The target is shikimate kinase from Eubacteriales, an enzyme of the pathway that supplies aromatic amino acids.

Target sequence: MKLILIGLMGSGKTTIGKELSIKLGYKFIDMDDEIEKSEGMTIVEIFEKYGEKKFRDLETDLLKKIILQDDVIISTGGGIIKEKINRELLKEQENVIFLDGNITTLINHLSFECEKRPLLKNTDDLYKKIEELLKERYEKYKESSRIKIDINNKNINEVVSQILVYTR

The starting design is a three-helix minibinder of 69 residues: MFDYRRVKNPRLRRAVRAAWRYYLRERRRGELSSVEAEVRRALGKQLAEAVRRGDERAAALLVRAFRNA

Backbone model:
Amino acid sequence: MKLILIGLMGSGKTTIGKELSIKLGYKFIDMDDEIEKSEGMTIVEIFEKYGEKKFRDLETDLLKKIILQDDVIISTGGGIIKEKINRELLKEQENVIFLDGNITTLINHLSFECEKRPLLKNTDDLYKKIEELLKERYEKYKESSRIKIDINNKNINEVVSQILVYTR
Amino acid sequence: MFDYRRVKNPRLRRAVRAAWRYYLRERRRGELSSVEAEVRRALGKQLAEAVRRGDERAAALLVRAFRNA
């Protein structure tokens, strides 16, 4: 079985994905980390030096390879659904899971990220911009996934348990 | 100012420097930027503040958010 997690920043793809890998005994793969490893540079450096198009091509190339693996939990970048070919590839997969949170939940996760103190300050502008991004992407996440999990007002264990019910 | 040289971790410093250069480029364009670019601009403001106060944990979080947009 292969589980693919999609959603915006702050949806918990890495944290939930790691917990799923522990519970299932599956390998955990973060696609963004794999791209950085293979390119020898950070994604931010790729954007700065070569532009977004180059990064999106690398992302698609990796997606084509990674969907052939088995017994794996895959955390994707927030923009995985931007390219139509990626949405088509994802629609063919049985266990693509959209981690669906409202903007308040996403900002709270970004602000705290397993910390006892807020890591972000004065987030009103960020809130507004992430809201616009979610509006632009929501239908693409929904159409690219077969399982949608509402993460609002749930802890990690509750989200993981719900995913395991849907995936058996 | 956005002083990436304050960042002690070399890998994080490289990422912060790249985010700075991207932020400056986007700021000069001003017009017809994508929603993704606007999110990265907002994250860049947060990142500049984290670096200014020496909070490398927050800076690492913000770099990950920047790339995940």

The site on the target mixes charged and nonpolar surfaces. Acidic Asp32, Asp33, Glu36, Glu45 and Glu48 accompany nonpolar Ile43, Val44 and Phe47. Elsewhere, a loop presents Cys114, Leu119 and Leu120, and a helix presents Leu126, Lys129 and Leu133.

All structures and binding effects here come from computation rather than measurement. Edited positions belong to the binder, and the residues they touch belong to the target. Each variant is compared with the parent, the best design so far.

## Variant 1

Q: Val35 touches Glu132, Leu133 and Glu136, Ala58 touches Leu119, and Arg67 forms salt bridges with target Asp33 and Glu36. Is predicted complex formation favoured or disfavoured by proline in place of Val35, phenylalanine in place of Ala58 and tyrosine in place of Arg67?

A: Favoured, and this becomes the parent. Pro35 meets Leu133 and Glu136, Phe58 meets Cys114 and Leu120, and Tyr67 meets Ile43 and Val44. The aromatic rings may cover nonpolar surface better, though this variant cannot separate the three contributions.

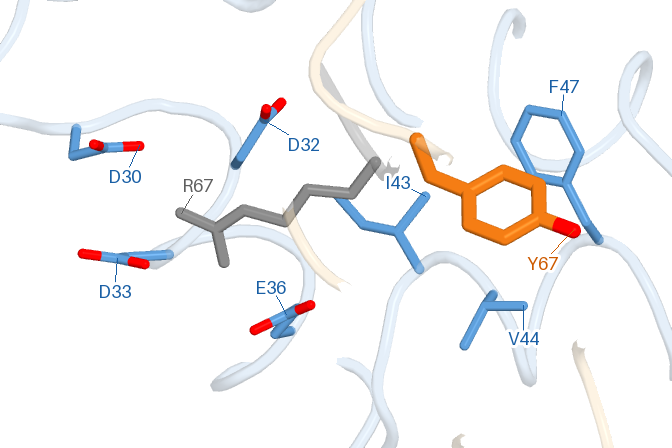
Tyrosine (orange) in place of Arg67 (gray), with target residues in blue, including Asp33, Glu36, Ile43 and Val44. Here and below, any dashes link polar atoms that lie close in one sampled model; a bond that most other predictions lack is treated as absent in the text.

## Variant 2

Q: Binder Glu36 pairs with Lys82 and Arg137 and touches Leu133, but lies near Glu136. Would a variant with serine in its place outcompete the parent?

A: Yes, it is predicted to, and it becomes the parent. Ser36 hydrogen-bonds to Lys82. Removing repulsion from Glu136 may outweigh the lost salt bridges.

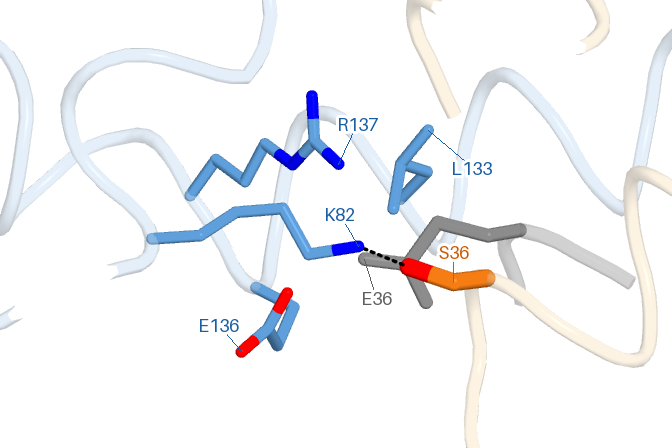
Serine in place of binder Glu36, with target Lys82, Leu133, Glu136 and Arg137.

## Variant 3

Q: Asn68 touches Met9 and hydrogen-bonds to Gly78's backbone. Would you expect glutamine in its place to loosen the binder's hold?

A: Yes, the modelled hold loosens greatly, so the parent stays. Gln68 still touches Met9, but the Gly78 bond disappears and the binder shifts. The extra methylene probably misplaces the amide.

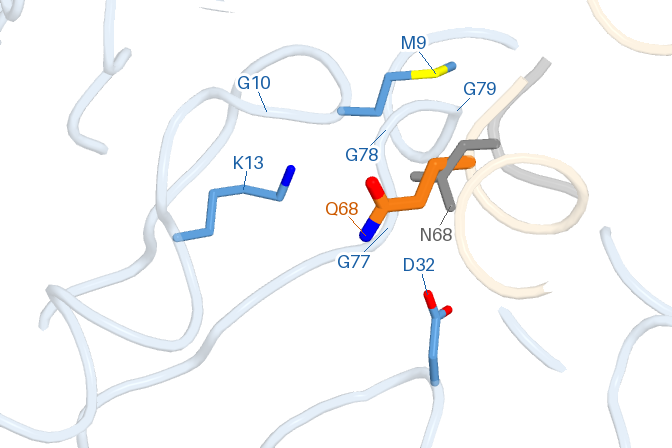
Glutamine in place of Asn68, with target Met9, Gly77 and Gly78.

## Variant 4

Q: In the first helix, Arg14 pairs with Glu45 and Ala19 touches Val44. Which direction does predicted binding move with glutamate in place of Arg14 and glycine in place of Ala19?

A: Sharply downward, and both edits are dropped. No reliable bound arrangement emerges. Glutamate could repel Glu45, and glycine could destabilise the helix.

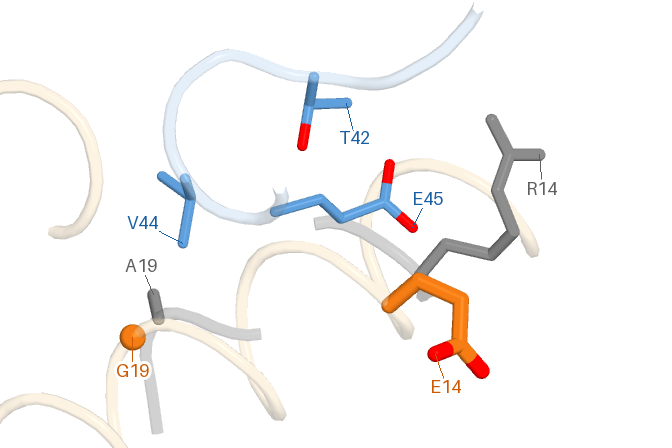
Glutamate in place of Arg14 and glycine in place of Ala19, with target Thr42, Val44 and Glu45.

## Variant 5

Q: Ala15 rests on Thr42, Gln46 grazes Leu120 and Leu126, and Phe66 grazes Val44. What do serine in place of Ala15, arginine in place of Gln46 and tryptophan in place of Phe66 do to binding?

A: Nothing notable is predicted, so the parent stays. Ser15 hydrogen-bonds to Thr42, Arg46 pairs with Asp124, and Trp66 covers Val44 and Phe47. Binder Ala19 and Val63 lose contact with Val44, perhaps offsetting these gains.

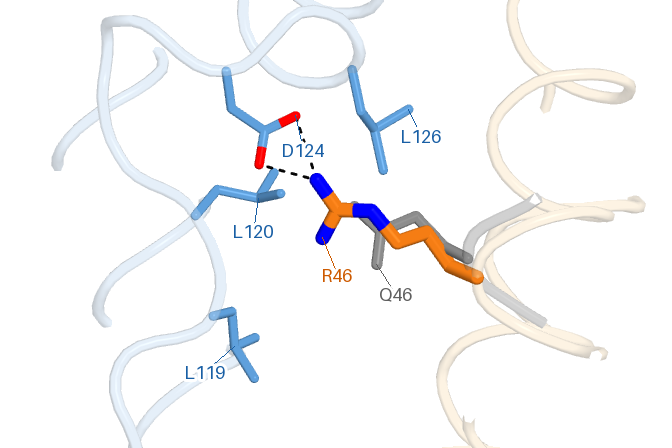
Arginine in place of Gln46, with target Leu120, Asp124 and Leu126.

## Variant 6

Q: Ala15 and Gln46 sit as before, while Lys45 has no lasting partner. Does a variant with serine in place of Ala15 and arginine in place of both Lys45 and Gln46 hold on more tightly?

A: Seemingly not; its computed grip loosens, and it is set aside. Ser15 bonds to Thr42, Arg45 pairs with Asp125, and Arg46 with Asp124. These attractive contacts do not explain the decline.

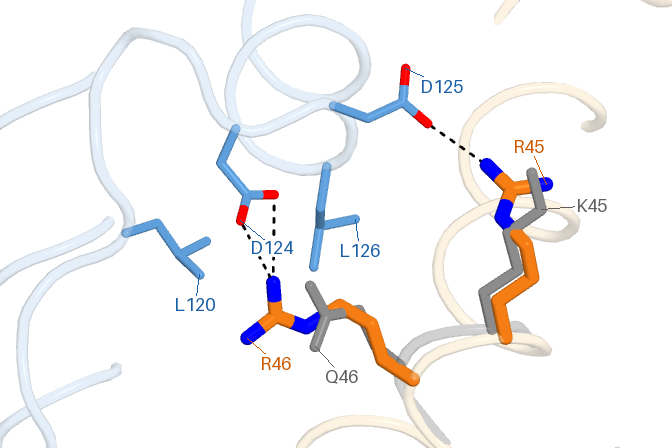
Arginine in place of both Lys45 and Gln46, with target Asp124, Asp125 and Leu126.

## Variant 7

Q: Glu38 lies against Lys129 near Glu132, and Gln46 skims Leu120 and Leu126. Is complex formation favoured or disfavoured by glutamine in place of Glu38 and arginine in place of Gln46?

A: Neither; predicted formation is about the same, and the parent stays. Gln38 hydrogen-bonds to Lys129. Arg46 pairs with Asp124 but approaches Arg117, so attraction and repulsion may partly cancel.

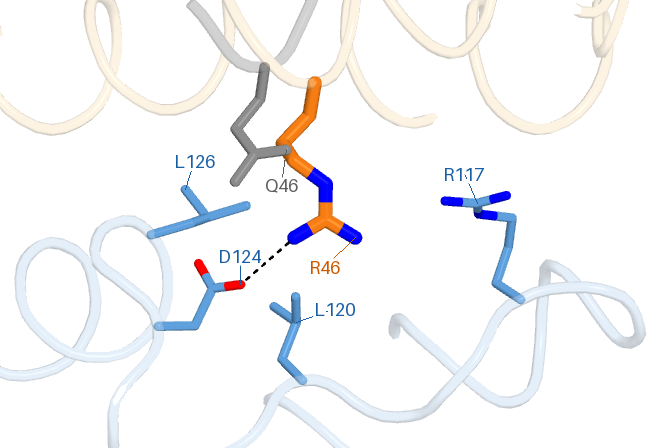
Arginine in place of Gln46, with target Arg117 and Asp124.

## Variant 8

Q: Would a variant with only glutamine in place of Glu38, beside Lys129 and Glu132, outcompete the parent?

A: No, it is predicted to lose, and is discarded. Gln38 touches Lys129 without a hydrogen bond. Attraction to that lysine may matter more than repulsion from Glu132, and Arg46 may have compensated in the previous variant.

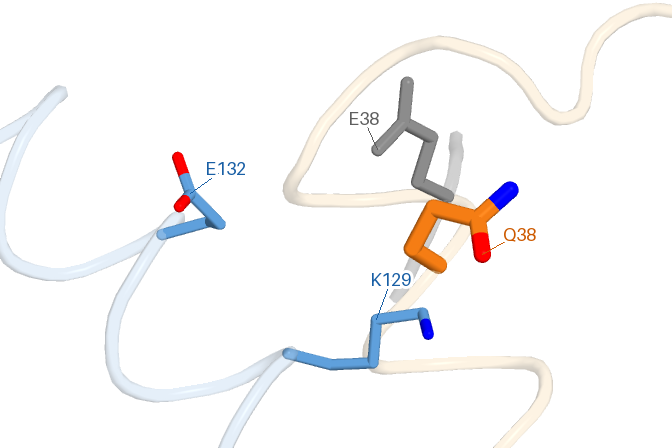
Glutamine in place of Glu38, with target Lys129 and Glu132.

## Variant 9

Q: The backbone of terminal Ala69 hydrogen-bonds to Lys82 and Arg137. Would you expect glycine in its place to loosen the hold?

A: Yes, the predicted hold loosens, so alanine stays. Gly69 bonds to Met9's backbone instead. Added flexibility may let the terminus stray from its basic partners.

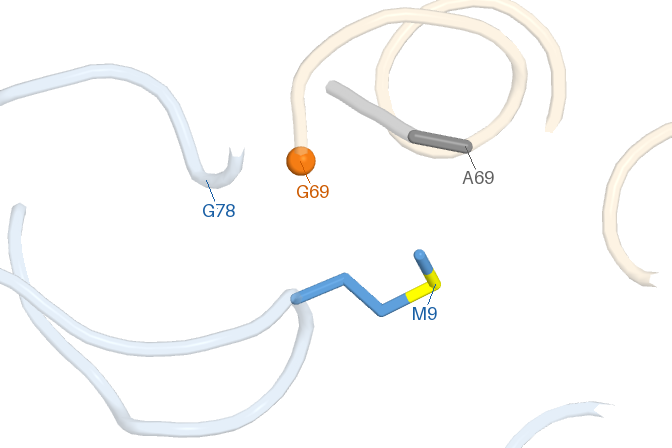
Glycine in place of Ala69, with target Met9 and Gly78, and the parent overlaid on the new pose.

## Variant 10

Q: In the second helix, Val39 nestles against Lys129, Ile130 and Leu133. Which direction does modelled binding move with tryptophan in its place?

A: Steeply downward, so valine stays. Trp39 keeps Lys129 and Leu133 but trades Ile130 for Leu126. The ring is probably too bulky to sit as valine does.

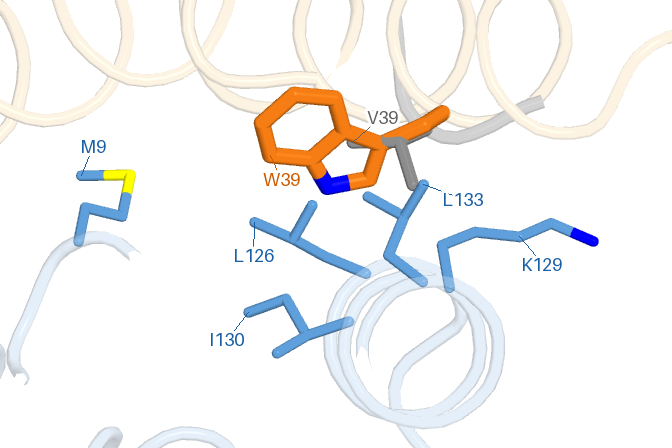
Tryptophan in place of Val39, with target Leu126, Lys129, Ile130 and Leu133.

## Variant 11

Q: Tyr67 now lies against Asp32, Ile43, Val44 and Phe47. What does restoring arginine in its place do to binding?

A: It greatly weakens predicted binding, so tyrosine stays. Arg67 forms salt bridges with target Asp32, Asp33 and Glu36 but leaves Val44 and Phe47. Aromatic packing seems worth more here, perhaps because charges must shed water to pair.

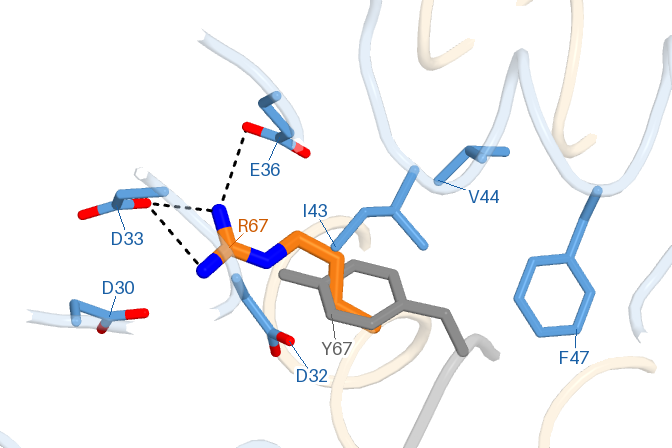
Arginine in place of Tyr67, with target Asp32, Asp33, Glu36, Val44 and Phe47.

## Variant 12

Q: Arg21 pairs with Glu48, Val39 contacts Lys129, Ile130 and Leu133, and Leu43 touches Leu126. Does a variant with lysine in place of Arg21, glutamate in place of Val39 and tyrosine in place of Leu43 hold on more tightly?

A: Seemingly not; its modelled grip is far looser, and the parent stays. The binder shifts, Lys21 lacks the salt bridge, and Tyr43 finds no stable partner. Glu39 pairs with Lys129 but nears Glu132. Lost nonpolar packing may contribute, though no single edit can be blamed.

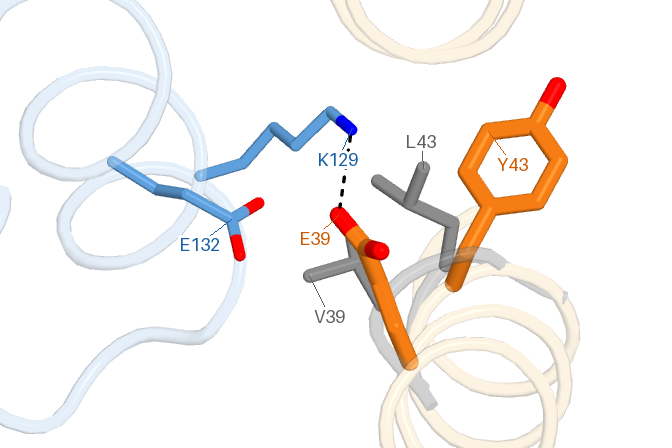
Glutamate in place of Val39 and tyrosine in place of Leu43, with target Lys129 and Glu132, and the parent overlaid on the new pose.

## Variant 13

Q: Ala42 touches Leu126. Is complex formation favoured or disfavoured by serine in its place?

A: Neither, by prediction, so alanine stays. Ser42 keeps that contact and hydrogen-bonds to Asp124 and Lys129. These bonds may merely replace bonds to water.

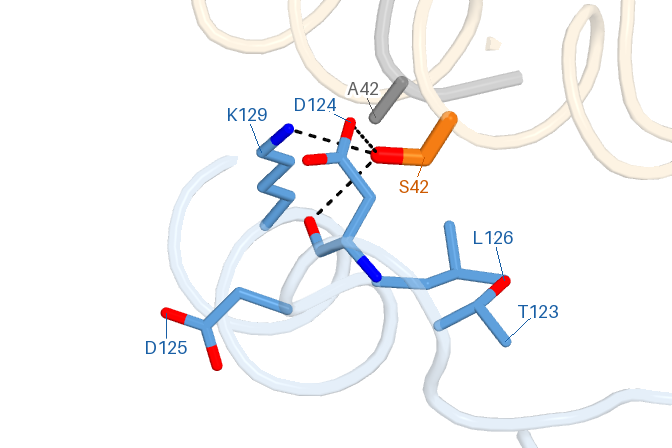
Serine in place of Ala42, with target Asp124, Leu126 and Lys129.

## Variant 14

Q: Asp55, in a loop, has no persistent contact, and Phe66 only brushes Val44. Would a variant with asparagine in place of Asp55 and tryptophan in place of Phe66 outcompete the parent?

A: Yes, it is expected to, and it becomes the parent. Trp66 covers Val44 and Phe47, while Asn55 skims Glu115 and Leu119. Broader packing and less negative charge near Glu115 could both help. Neither edit is isolated, and variant 5 carries Trp66 without a net gain.

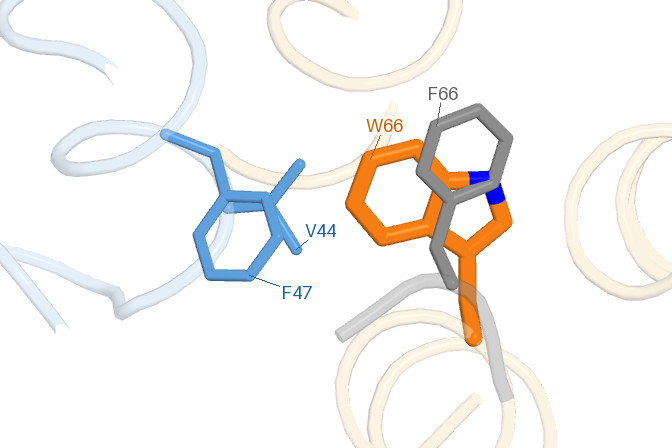
Tryptophan in place of Phe66, with target Val44 and Phe47.

## Variant 15

Q: Ala15 still rests on Thr42. Would you expect serine in its place, alone, to loosen the hold?

A: Yes, the computed hold loosens greatly, so alanine stays. The binder shifts, Ser15 has no lasting contact, and binder Arg21 loses its salt bridge to Glu48. Serine may suit this helix less well, but the milder outcomes of variants 5 and 6 suggest that context matters.

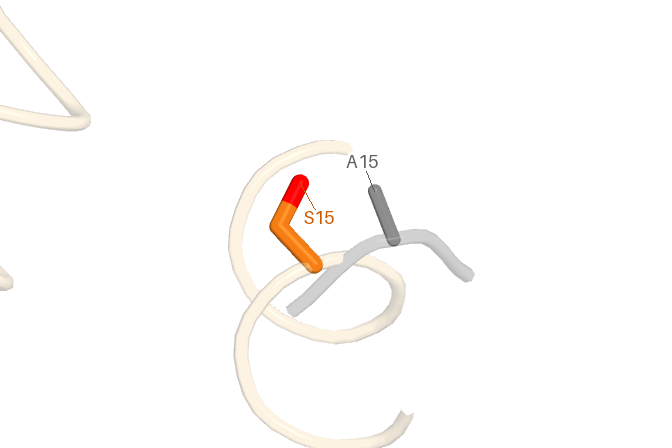
Serine in place of Ala15, with the parent overlaid on the new pose and no target residue near enough to draw.

## Variant 16

Q: Arg57 touches Cys114 and hydrogen-bonds to its backbone. Which direction does predicted binding move with glutamate in place of Arg57?

A: Nowhere; it stays about flat, and the parent remains. Glu57 keeps the contact without the bond, suggesting that neither bond nor charge is decisive.

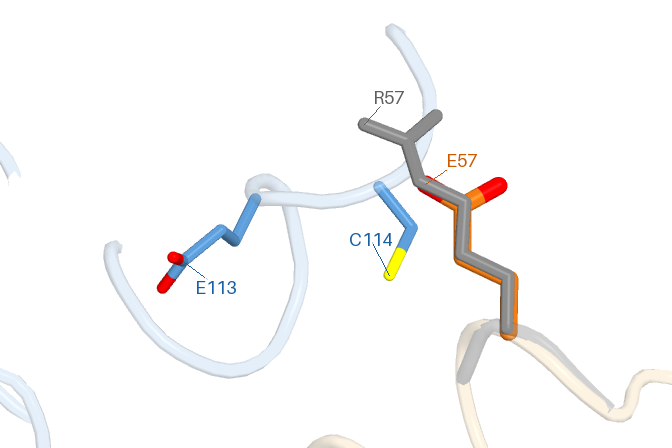
Glutamate in place of Arg57, with target Glu113 and Cys114.

## Variant 17

Q: Ala42 sits against Leu126. What does valine in its place do to binding?

A: Nothing notable; modelled binding holds steady, and alanine stays. Val42 touches Asp125 as well as Leu126. Together with the serine result, this suggests room for various small side chains.

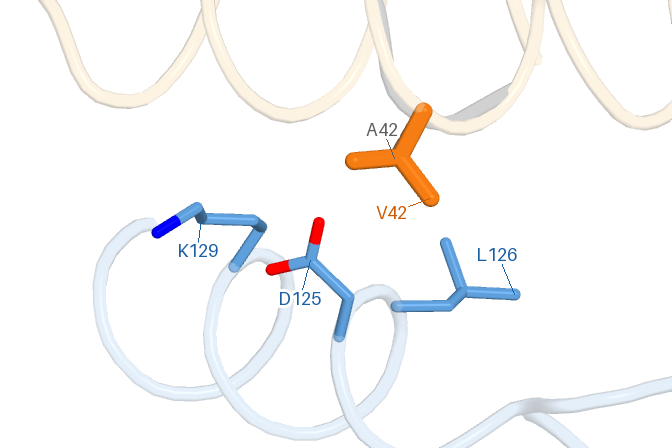
Valine in place of Ala42, with target Asp125, Leu126 and Lys129.

## What the target wants

The best design is variant 14, predicted to bind far better than the start. It carries Pro35, Ser36, Asn55, Phe58, Trp66 and Tyr67.

Final sequence: MFDYRRVKNPRLRRAVRAAWRYYLRERRRGELSSPSAEVRRALGKQLAEAVRRGNERFAALLVRAWYNA

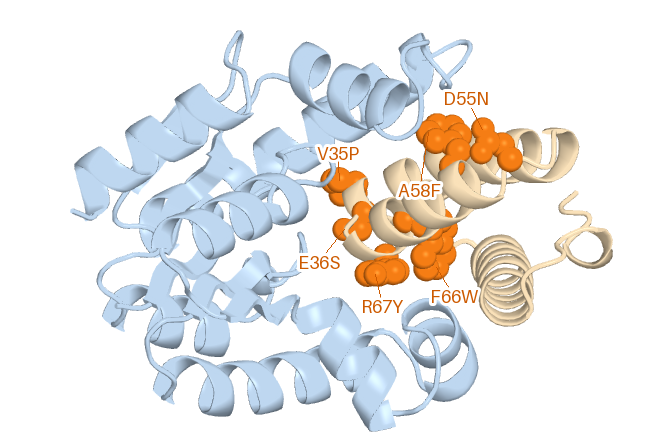
The final complex, with the target pale blue, the binder pale orange and side chains that differ from the start as orange spheres.

The predictions favour aromatic packing from the binder's third helix. The clearest case is Tyr67 against target Ile43 and Phe47. Trp66 on Val44 and Phe47, and Phe58 on the Cys114 loop, are supported only in combination with other edits. At the binder's end, the short amide of Asn68 and an alanine at 69 are preferred.

In the second helix, they favour compact, nonpolar Val39, serine over glutamate at 36, and Glu38 beside target Lys129. In the first, they favour Ala15 against target Thr42 and, less certainly, arginines facing target Glu45 and Glu48. Binder positions 42 and 57 tolerate the edits tried.

The predictions argue against bulk at binder position 39, arginine at 67, a longer amide at 68, glycine at 69 and serine alone at 15. Extra salt bridges and hydrogen bonds bring no dependable predicted gain, least of all where they replace nonpolar packing.